The target is a DUF3887 domain-containing protein from Tenacibaculum, possibly a single domain of the full protein, and the binder is a nanobody.

Target sequence: MKVLYSSILVLFISFSVFSQSKEDYKSTLDLVKKAFNEKKSTLLHAKFDSKLQKELEAKAFAKSIDSLHDEKGNISTYELIMEDDKEKNYLVEFENGSMLIVLYLSPNGSISKFHIKDY

Starting nanobody: QVQLVESGGGLVQAGDSLRLACAASGITFSNYVMGWFRQAPGKEREYIARIYSSGDSAYYADSVKGRYTISRDNAKNTAYLQMNSLKPEDTANYYCAAVRELRIYPDAEDFQYWGQGTQVTVSS

Predicted complex (target, then binder):
């Protein structure tokens, strides 16, 4: 009886953690798309951890993102194409081409890895 | 044709300083992120610093943080690496590299153009 309850509890906890993590990534990619398309990239930058914020401050980040928007147009879709325990790779379709977005979320939900690069 | 040419390497003593320069031609320099890499004999190339076109945002690897300063002069199409408190383990071939600023938070594999390198040797 105790062993059965412990196994069931571990299963439910694992399922809940997986569902939460998946929804956090979807929510973050939806924010990326919205912030990019609306040229409100400071809202995205605010989700970065302190290390990423120091490496590229908000004004410079916004300049780079808006320049990319001018070249590529709006994001239409994104799809997870590869992942491991350290990052997720999304194929992102823009009006004028495709790029990769590499993303990792810390347990607290902040963005701890973020790259936009050629596919 | 894009060219990146490093200069300022040489033989120095531990504790010395050196300033490397990377002169760029064939690009609109203000549209590029500039990076510095190094490779010691028998080691993998190390990504040690980068600087965005504004000059206000920089990244440093932990191995050089506090000792190295990356800078750029967009009017001269030149990036610099000031290296202070040099140690024998800083001995390496130093490369500058460039990537269009449209790559956001670029990592080592994103860099499009590379210099030939300049040797820095730090003796004890």
């Amino acid at each position: 009886m105790k062993v059965l309850y412990s196994s069931i509890l571990v299963l439910f906890i694992s399922f809940s953690v997986f569902s939460q993590s998946k929804e956090d990534y979807k929510s973050t990619l939806d924010l990326v798309k919205k912030a990019f398309n609306e040229k409100k990239s400071t809202l995205l930058h605010a989700k970065f951890d302190s290390k990423l914020q120091k490496e590229l401050e908000a004004k410079a980040f916004a300049k780079s993102i808006d320049s990319l928007h001018d070249e590529k147009g709006n994001i239409s879709t994104y799809e997870l194409i590869m992942e491991d325990d350290k990052e997720k790779n999304y194929l992102v379709e823009f009006e004028n081409g495709s790029m990769l977005i590499v993303l990792y979320l810390s347990p607290n939900g902040s963005i701890s890895k973020f790259h936009i690069k050629d596919y | 044709q894009v060219q990146l040419v490093e200069s300022g390497g040489g033989l120095v003593q531990a504790g010395d300083s050196l300033r490397l320069a990377c002169a760029a031609s064939g690009i609109t320099f203000s549209n590029y992120v500039m990076g510095w890499f190094r490779q010691a004999p028998g080691k993998e190339r190390e990504y040690i610093a980068r600087i965005y076109s504004s000059g206000d945002s920089a990244y440093y690897a932990d191995s050089v943080k506090g000792r190295y300063t990356i800078s750029r002069d967009n009017a001269k199409n030149t990036a610099y690496l000031q290296m202070n408190s040099l140690k024998p383990e800083d001995t390496a071939n130093y490369y500058c590299a460039a990537v269009r600023e449209l790559r956001i938070y670029p990592d080592a594999e994103d860099f499009q153009y590379w210099g030939q390198g300049t040797q820095v040797t730090v003796s004890s």

The site spanned a helical stretch of the target, roughly L52 to E71, the nearby loop residue F48, and strand and loop residues at M99 and F114 to D118. The nanobody met it with CDR2 and CDR3. Numbering runs sequentially along each chain and follows no antibody scheme.

All structures and binding changes here were computed, and none was measured. Each variant was built on, and compared with, the best design so far, called the reference.

## Variant 1: S57H

The S57H variant was predicted to bind far more weakly than the reference, then the starting design. In CDR2, S57 had rested against target L56 and hydrogen-bonded to the backbone of target E57. With histidine, the complex could not be modelled reliably, so its contacts are unknown. The ring may have been too bulky for a spot so near the target's backbone.

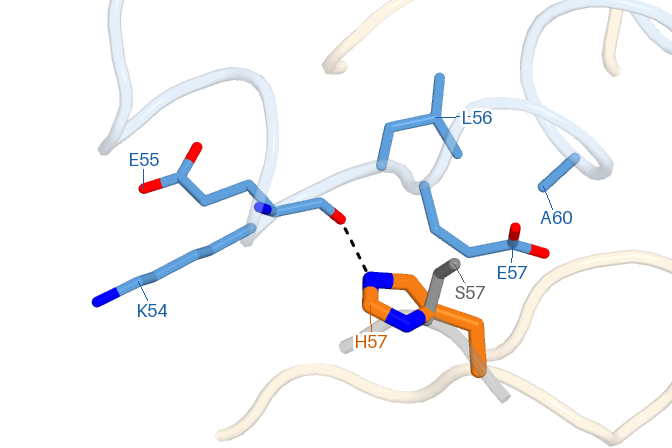
S57H near target E55, L56 and E57, with the old side chain gray, the new one orange and target residues blue. Only one of the repeated predictions is pictured each time, with dashes for its possible hydrogen bonds; the text counts only contacts that most of the models share.

## Variant 2: L102Y

L102Y yielded a binder expected to grip about as firmly as the reference. This CDR3 leucine lay against target S67, L68 and E71, and tyrosine kept those partners while reaching target M99. Elsewhere, gains at target K63 and E55 came with losses at K117 and F61, which may have offset them. The swap was not kept.

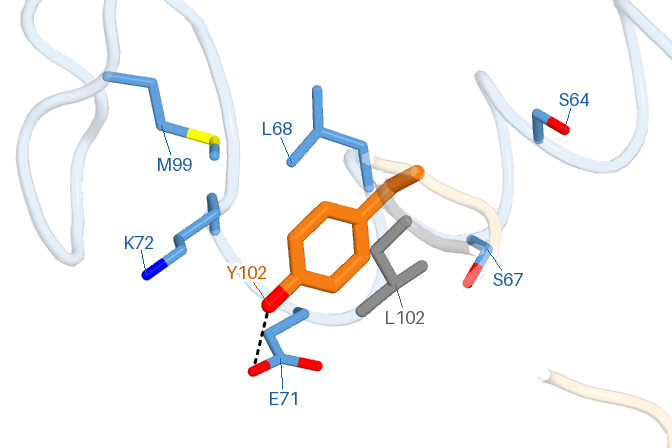
L102Y beside target S67, L68, E71 and M99.

## Variant 3: A58T/L102Y/Y105M

With A58T/L102Y/Y105M introduced, predicted affinity fell. Binder position 58 only grazed the target before and after, and Y102 again reached target M99. In CDR3, methionine at 105 kept target L52, L56 and F114 but lost F48, F61 and the hydrogen bonds to L52 and H115. Losing an aromatic ring from this hydrophobic cluster was a plausible cause, though that swap was not isolated.

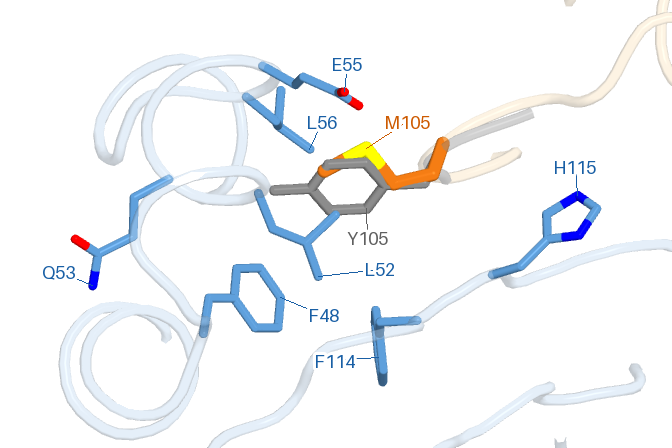
Y105M among target F48, L52, L56 and F114.

## Variant 4: L102Y/Y105F/D107E

The prediction for L102Y/Y105F/D107E was a gain in binding. F105 gave up tyrosine's hydrogen bond to the target L52 backbone and its contact with F61, but stayed among F48, L52, L56 and F114 and kept its backbone bond to H115. The longer E107 preserved the salt bridge to target K117 and added contact with H115, while Y102 reached target K72 and M99.

L102Y had been neutral alone, which pointed toward the other swaps or the combination without singling one out. This variant became the reference.

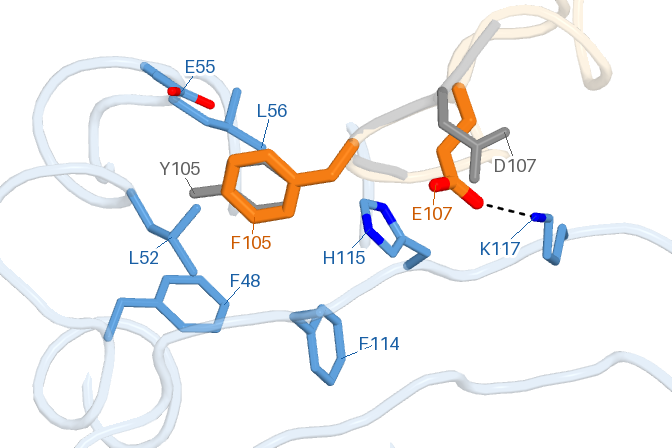
Y105F and D107E near target F48, L52, L56, F114, H115 and K117.

## Variant 5: R103F

For R103F, computed binding improved on the reference. The CDR3 arginine had formed a salt bridge with target D118, whereas phenylalanine lay against both D118 and K117. A ring resting on lysine's aliphatic stem may have been worth more than the ion pair, and it also removed a positive charge beside that lysine. R103F was carried forward.

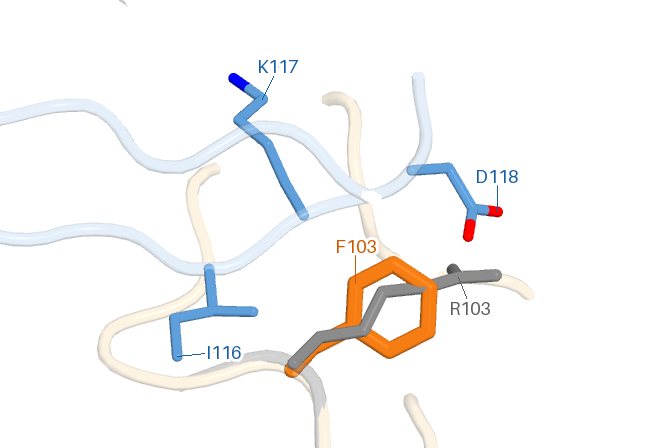
R103F beside target K117 and D118.

## Variant 6: I104F

The I104F variant was modelled as a weaker binder than the reference. In CDR3, I104 sat among target F61, S64, I65, F114 and I116, and its main chain hydrogen-bonded to that of I116. Phenylalanine touched the same residues, but that bond gave way to one with target H115. The larger side chain probably shifted the loop against the strand.

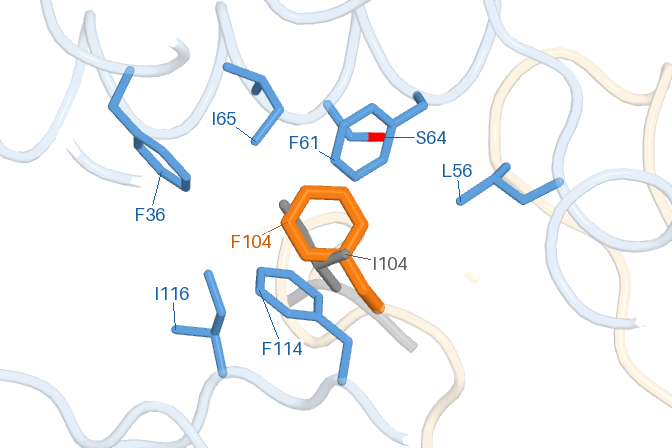
I104F among target F61, S64, I65, F114 and I116.

## Variant 7: Y102F

Y102F gave a binder whose predicted grip matched the reference. Both rings contacted target S67, L68, E71 and M99, so the hydroxyl appeared to contribute little. Y102 stayed.

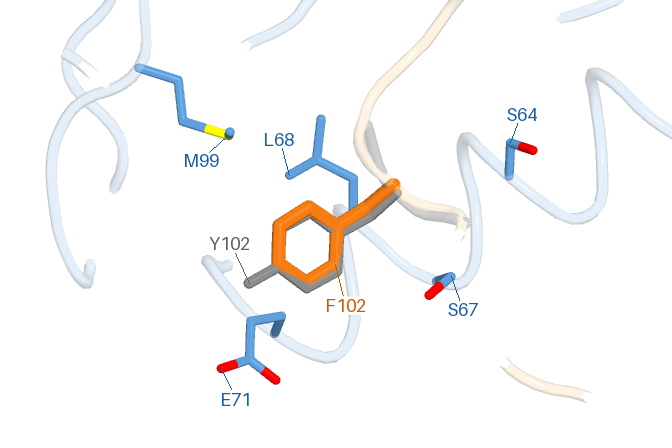
Y102F against target S67, L68, E71 and M99.

## Variant 8: I104Y

With I104Y in place, computed affinity dropped sharply. Tyrosine added contact with target L56 and hydrogen bonds to S64 and the I65 backbone, but, like phenylalanine, traded the main-chain bond with I116 for one with H115. Binder S53, E101 and Y102 also lost interactions with the target helix. The new bonds apparently could not pay for crowding a polar-tipped ring into a mostly hydrophobic pocket.

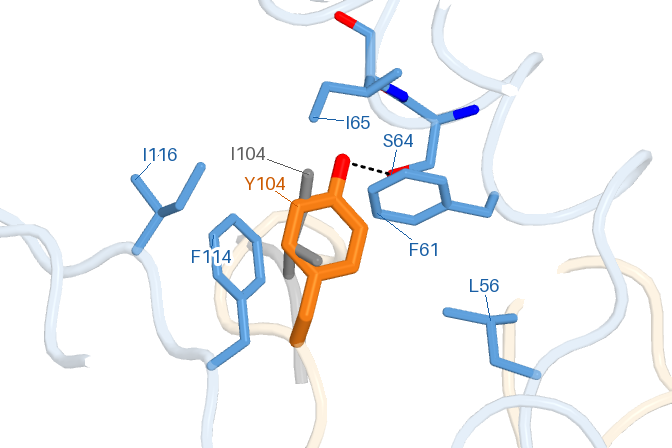
I104Y among target L56, F61, S64, I65, F114 and I116.

## Variant 9: F103E

The prediction for F103E was a large loss of binding. Glutamate still touched target K117 and hydrogen-bonded to the D118 backbone, but it placed a negative charge close to that aspartate. Repulsion, together with the loss of the ring, was the likely cost, and a new salt bridge from binder D110 to target K117 did not make up for it.

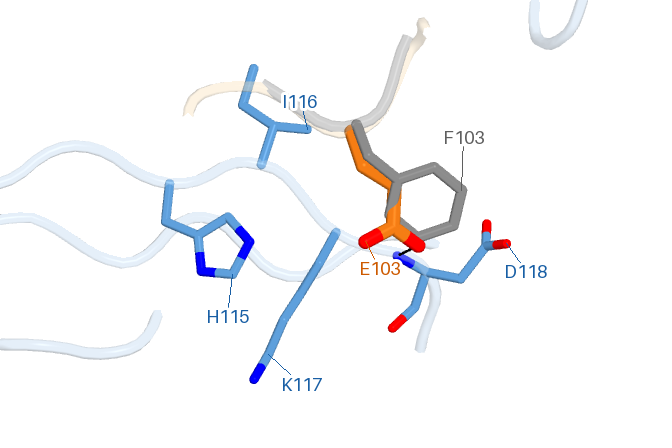
F103E near target K117 and D118.

## Variant 10: Y52G/S57E/E109Y

For Y52G/S57E/E109Y, modelled binding weakened greatly. Glycine at CDR2 position 52 lost the contact with target L56. Glutamate at 57 touched target A60, but lost serine's L56 contact and hydrogen bond and brought like charge near target E57. In CDR3, Y109 gave up a salt bridge to target K117 and found no lasting partner. Any of these could have hurt, and their shares could not be separated.

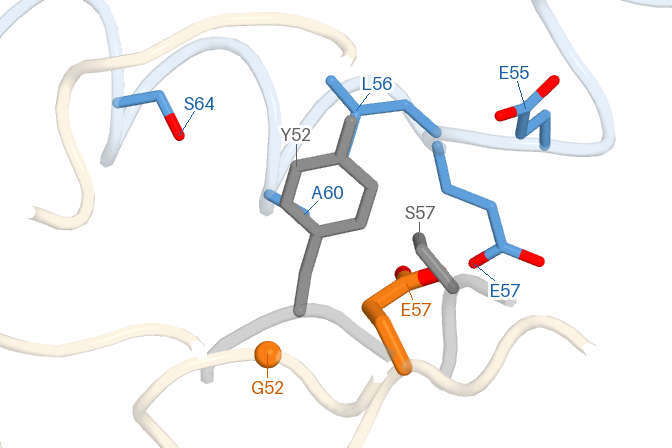
S57E and Y52G near target E55, L56, E57 and A60.

## Variant 11: S54L

The S54L variant was predicted to bind more strongly than the reference. This CDR2 serine had only brushed target A60, whereas leucine lay against K59, A60 and K63. Alanine and the stems of the lysines plausibly offered a nonpolar patch that serine was too short to cover. Binder E101 also gained a salt bridge to target K63 and contact with S67. S54L joined the reference.

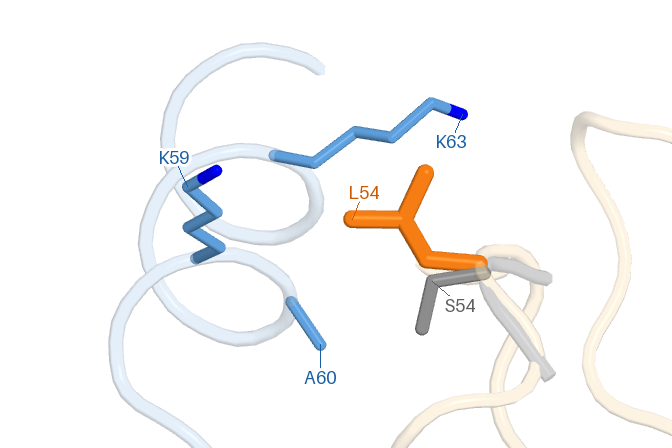
S54L beside target K59, A60 and K63.

## Variant 12: S57V

S57V yielded a binder expected to hold the target less firmly than the reference. Valine touched target E55, L56 and E57 but had no hydroxyl for the E57 backbone, and binder D56 now sat close to the like charge of target E57. Together with S57H, this suggested that a small hydrogen-bonding side chain mattered more here than added surface.

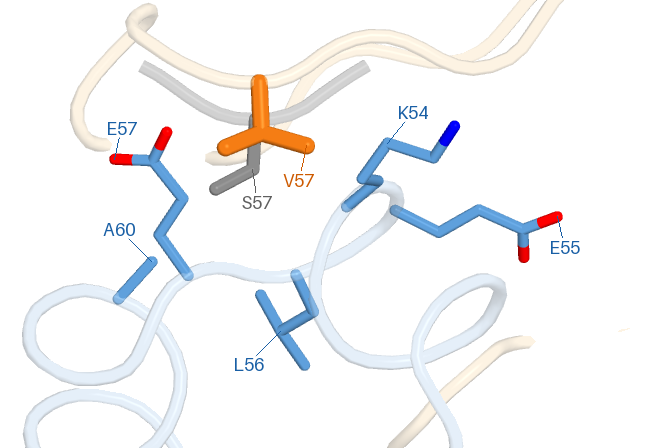
S57V near target E55, L56 and E57.

## Variant 13: D56G/E101V/F103Y

With D56G/E101V/F103Y introduced, predicted affinity declined. G56 lost contact with target E57. V101 kept the backbone hydrogen bond to target S64 but lost the K63 salt bridge and the S67 contact, and binder S53 also let go of K63. Y103 added contact with target M99 and a hydrogen bond to D118. The losses around K63 offered one explanation, but no swap was tested alone.

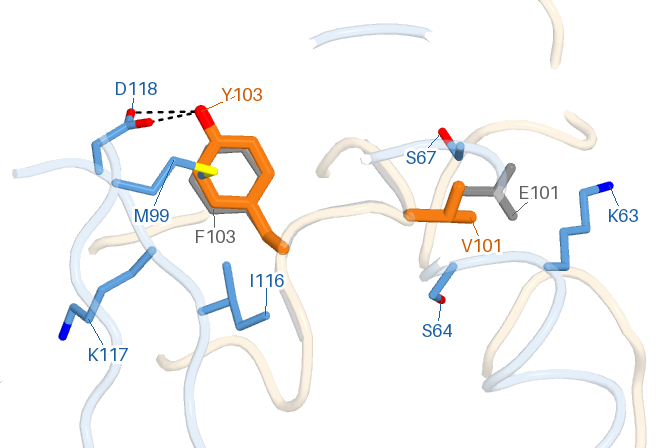
F103Y and E101V near target K63, S64, S67, M99, K117 and D118.

## Variant 14: Y52F/A58K/Y102H

The computed result for Y52F/A58K/Y102H was a loss of binding. F52 kept the contact with target L56, and K58 remained at the fringe of the interface. H102 held target S67 and L68 but no longer reached E71 or M99. That was the clearest change in contacts, though the other swaps could have contributed.

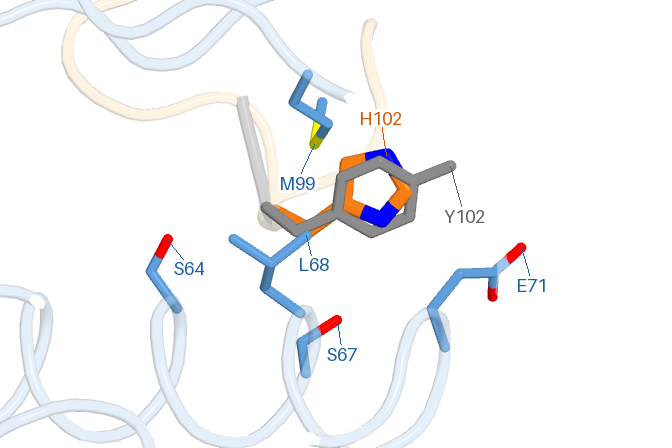
Y102H near target S67, L68, E71 and M99.

## Variant 15: R100K

For R100K, predicted binding was essentially unchanged from the reference. The CDR3 arginine had formed a salt bridge with target E71, while lysine made no persistent contact, so the bridge appeared dispensable. R100 stayed.

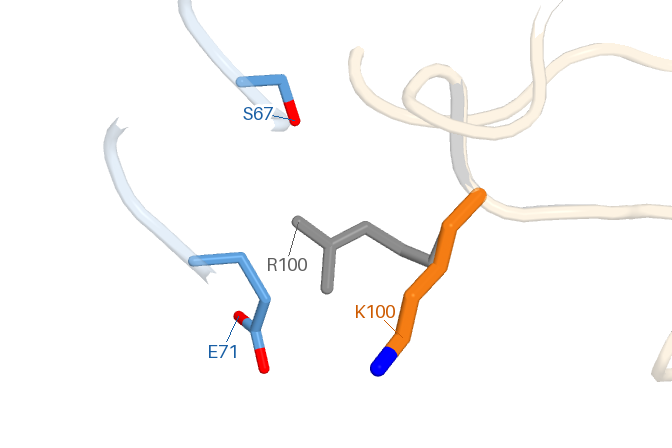
R100K near target S67 and E71.

## Variant 16: Y102D

The Y102D variant was computed to bind more weakly than the reference. Of tyrosine's partners, aspartate kept only target L68, and binder R100 lost its salt bridge to target E71. Since R100K had shed that bridge at no evident cost, the likelier problem was a short, charged side chain covering too little of the helix.

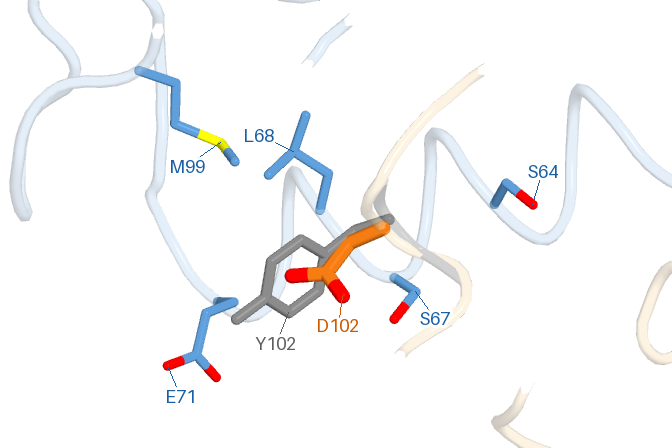
Y102D near target S67, L68, E71 and M99.

## Variant 17: Y102W

Y102W gave a binder predicted to grip about as firmly as the reference. Tryptophan covered target S67, L68 and E71 without M99, much as the original leucine had. The R100 salt bridge was lost again, and binder N31 replaced S53 in hydrogen-bonding to target K63. The swap was not kept.

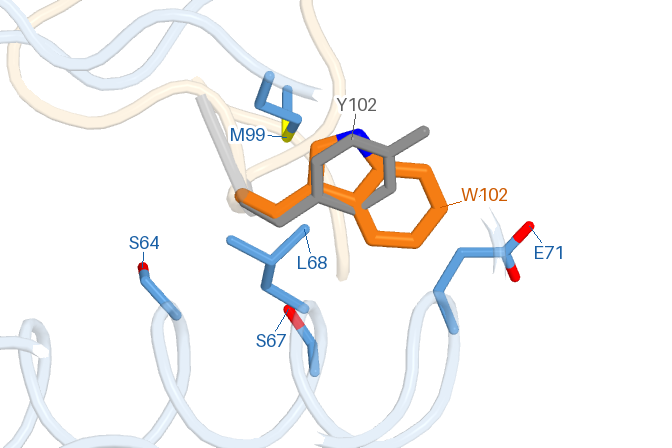
Y102W near target S67, L68, E71 and M99.

## What the predictions favored

The best design was variant 11, carrying S54L/L102Y/R103F/Y105F/D107E. It was predicted to bind far better than the starting nanobody, and its interface was modelled with confidence.

Final sequence: QVQLVESGGGLVQAGDSLRLACAASGITFSNYVMGWFRQAPGKEREYIARIYSLGDSAYYADSVKGRYTISRDNAKNTAYLQMNSLKPEDTANYYCAAVREYFIFPEAEDFQYWGQGTQVTVSS

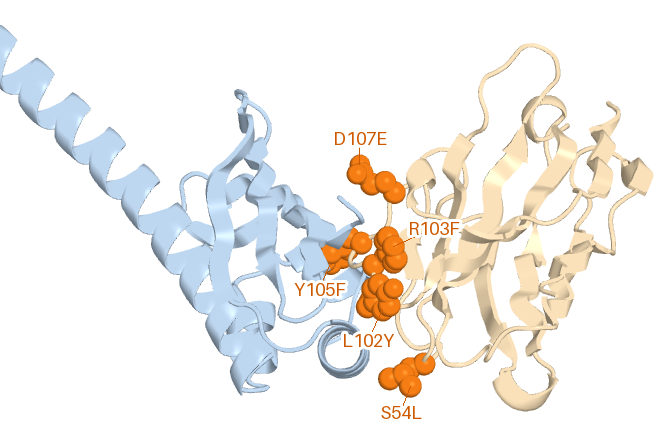
The final complex, with the target pale blue, the binder pale orange and side chains that differ from the start as orange spheres.

The predictions favored a hydrophobic CDR3 core. Binder position 104 did best as isoleucine, with its main chain paired to target I116. Position 105 appeared to suit an aromatic ring among target F48, L52, L56 and F114, although it was only varied in combinations. Phenylalanine was preferred at 103, over target K117 and D118. Position 102 accepted leucine, phenylalanine, tyrosine or tryptophan, all large enough to span target S67, L68 and E71.

In CDR2, the predictions favored leucine at 54 against the target helix and serine at 57 against the target backbone. Binder E101 paired with target K63, and E107 and E109 with target K117, though their individual worth was not established.

The changes to avoid, on these predictions, were aromatic rings at binder position 104, acidic side chains at 102 or 103, and anything bulkier than serine at 57.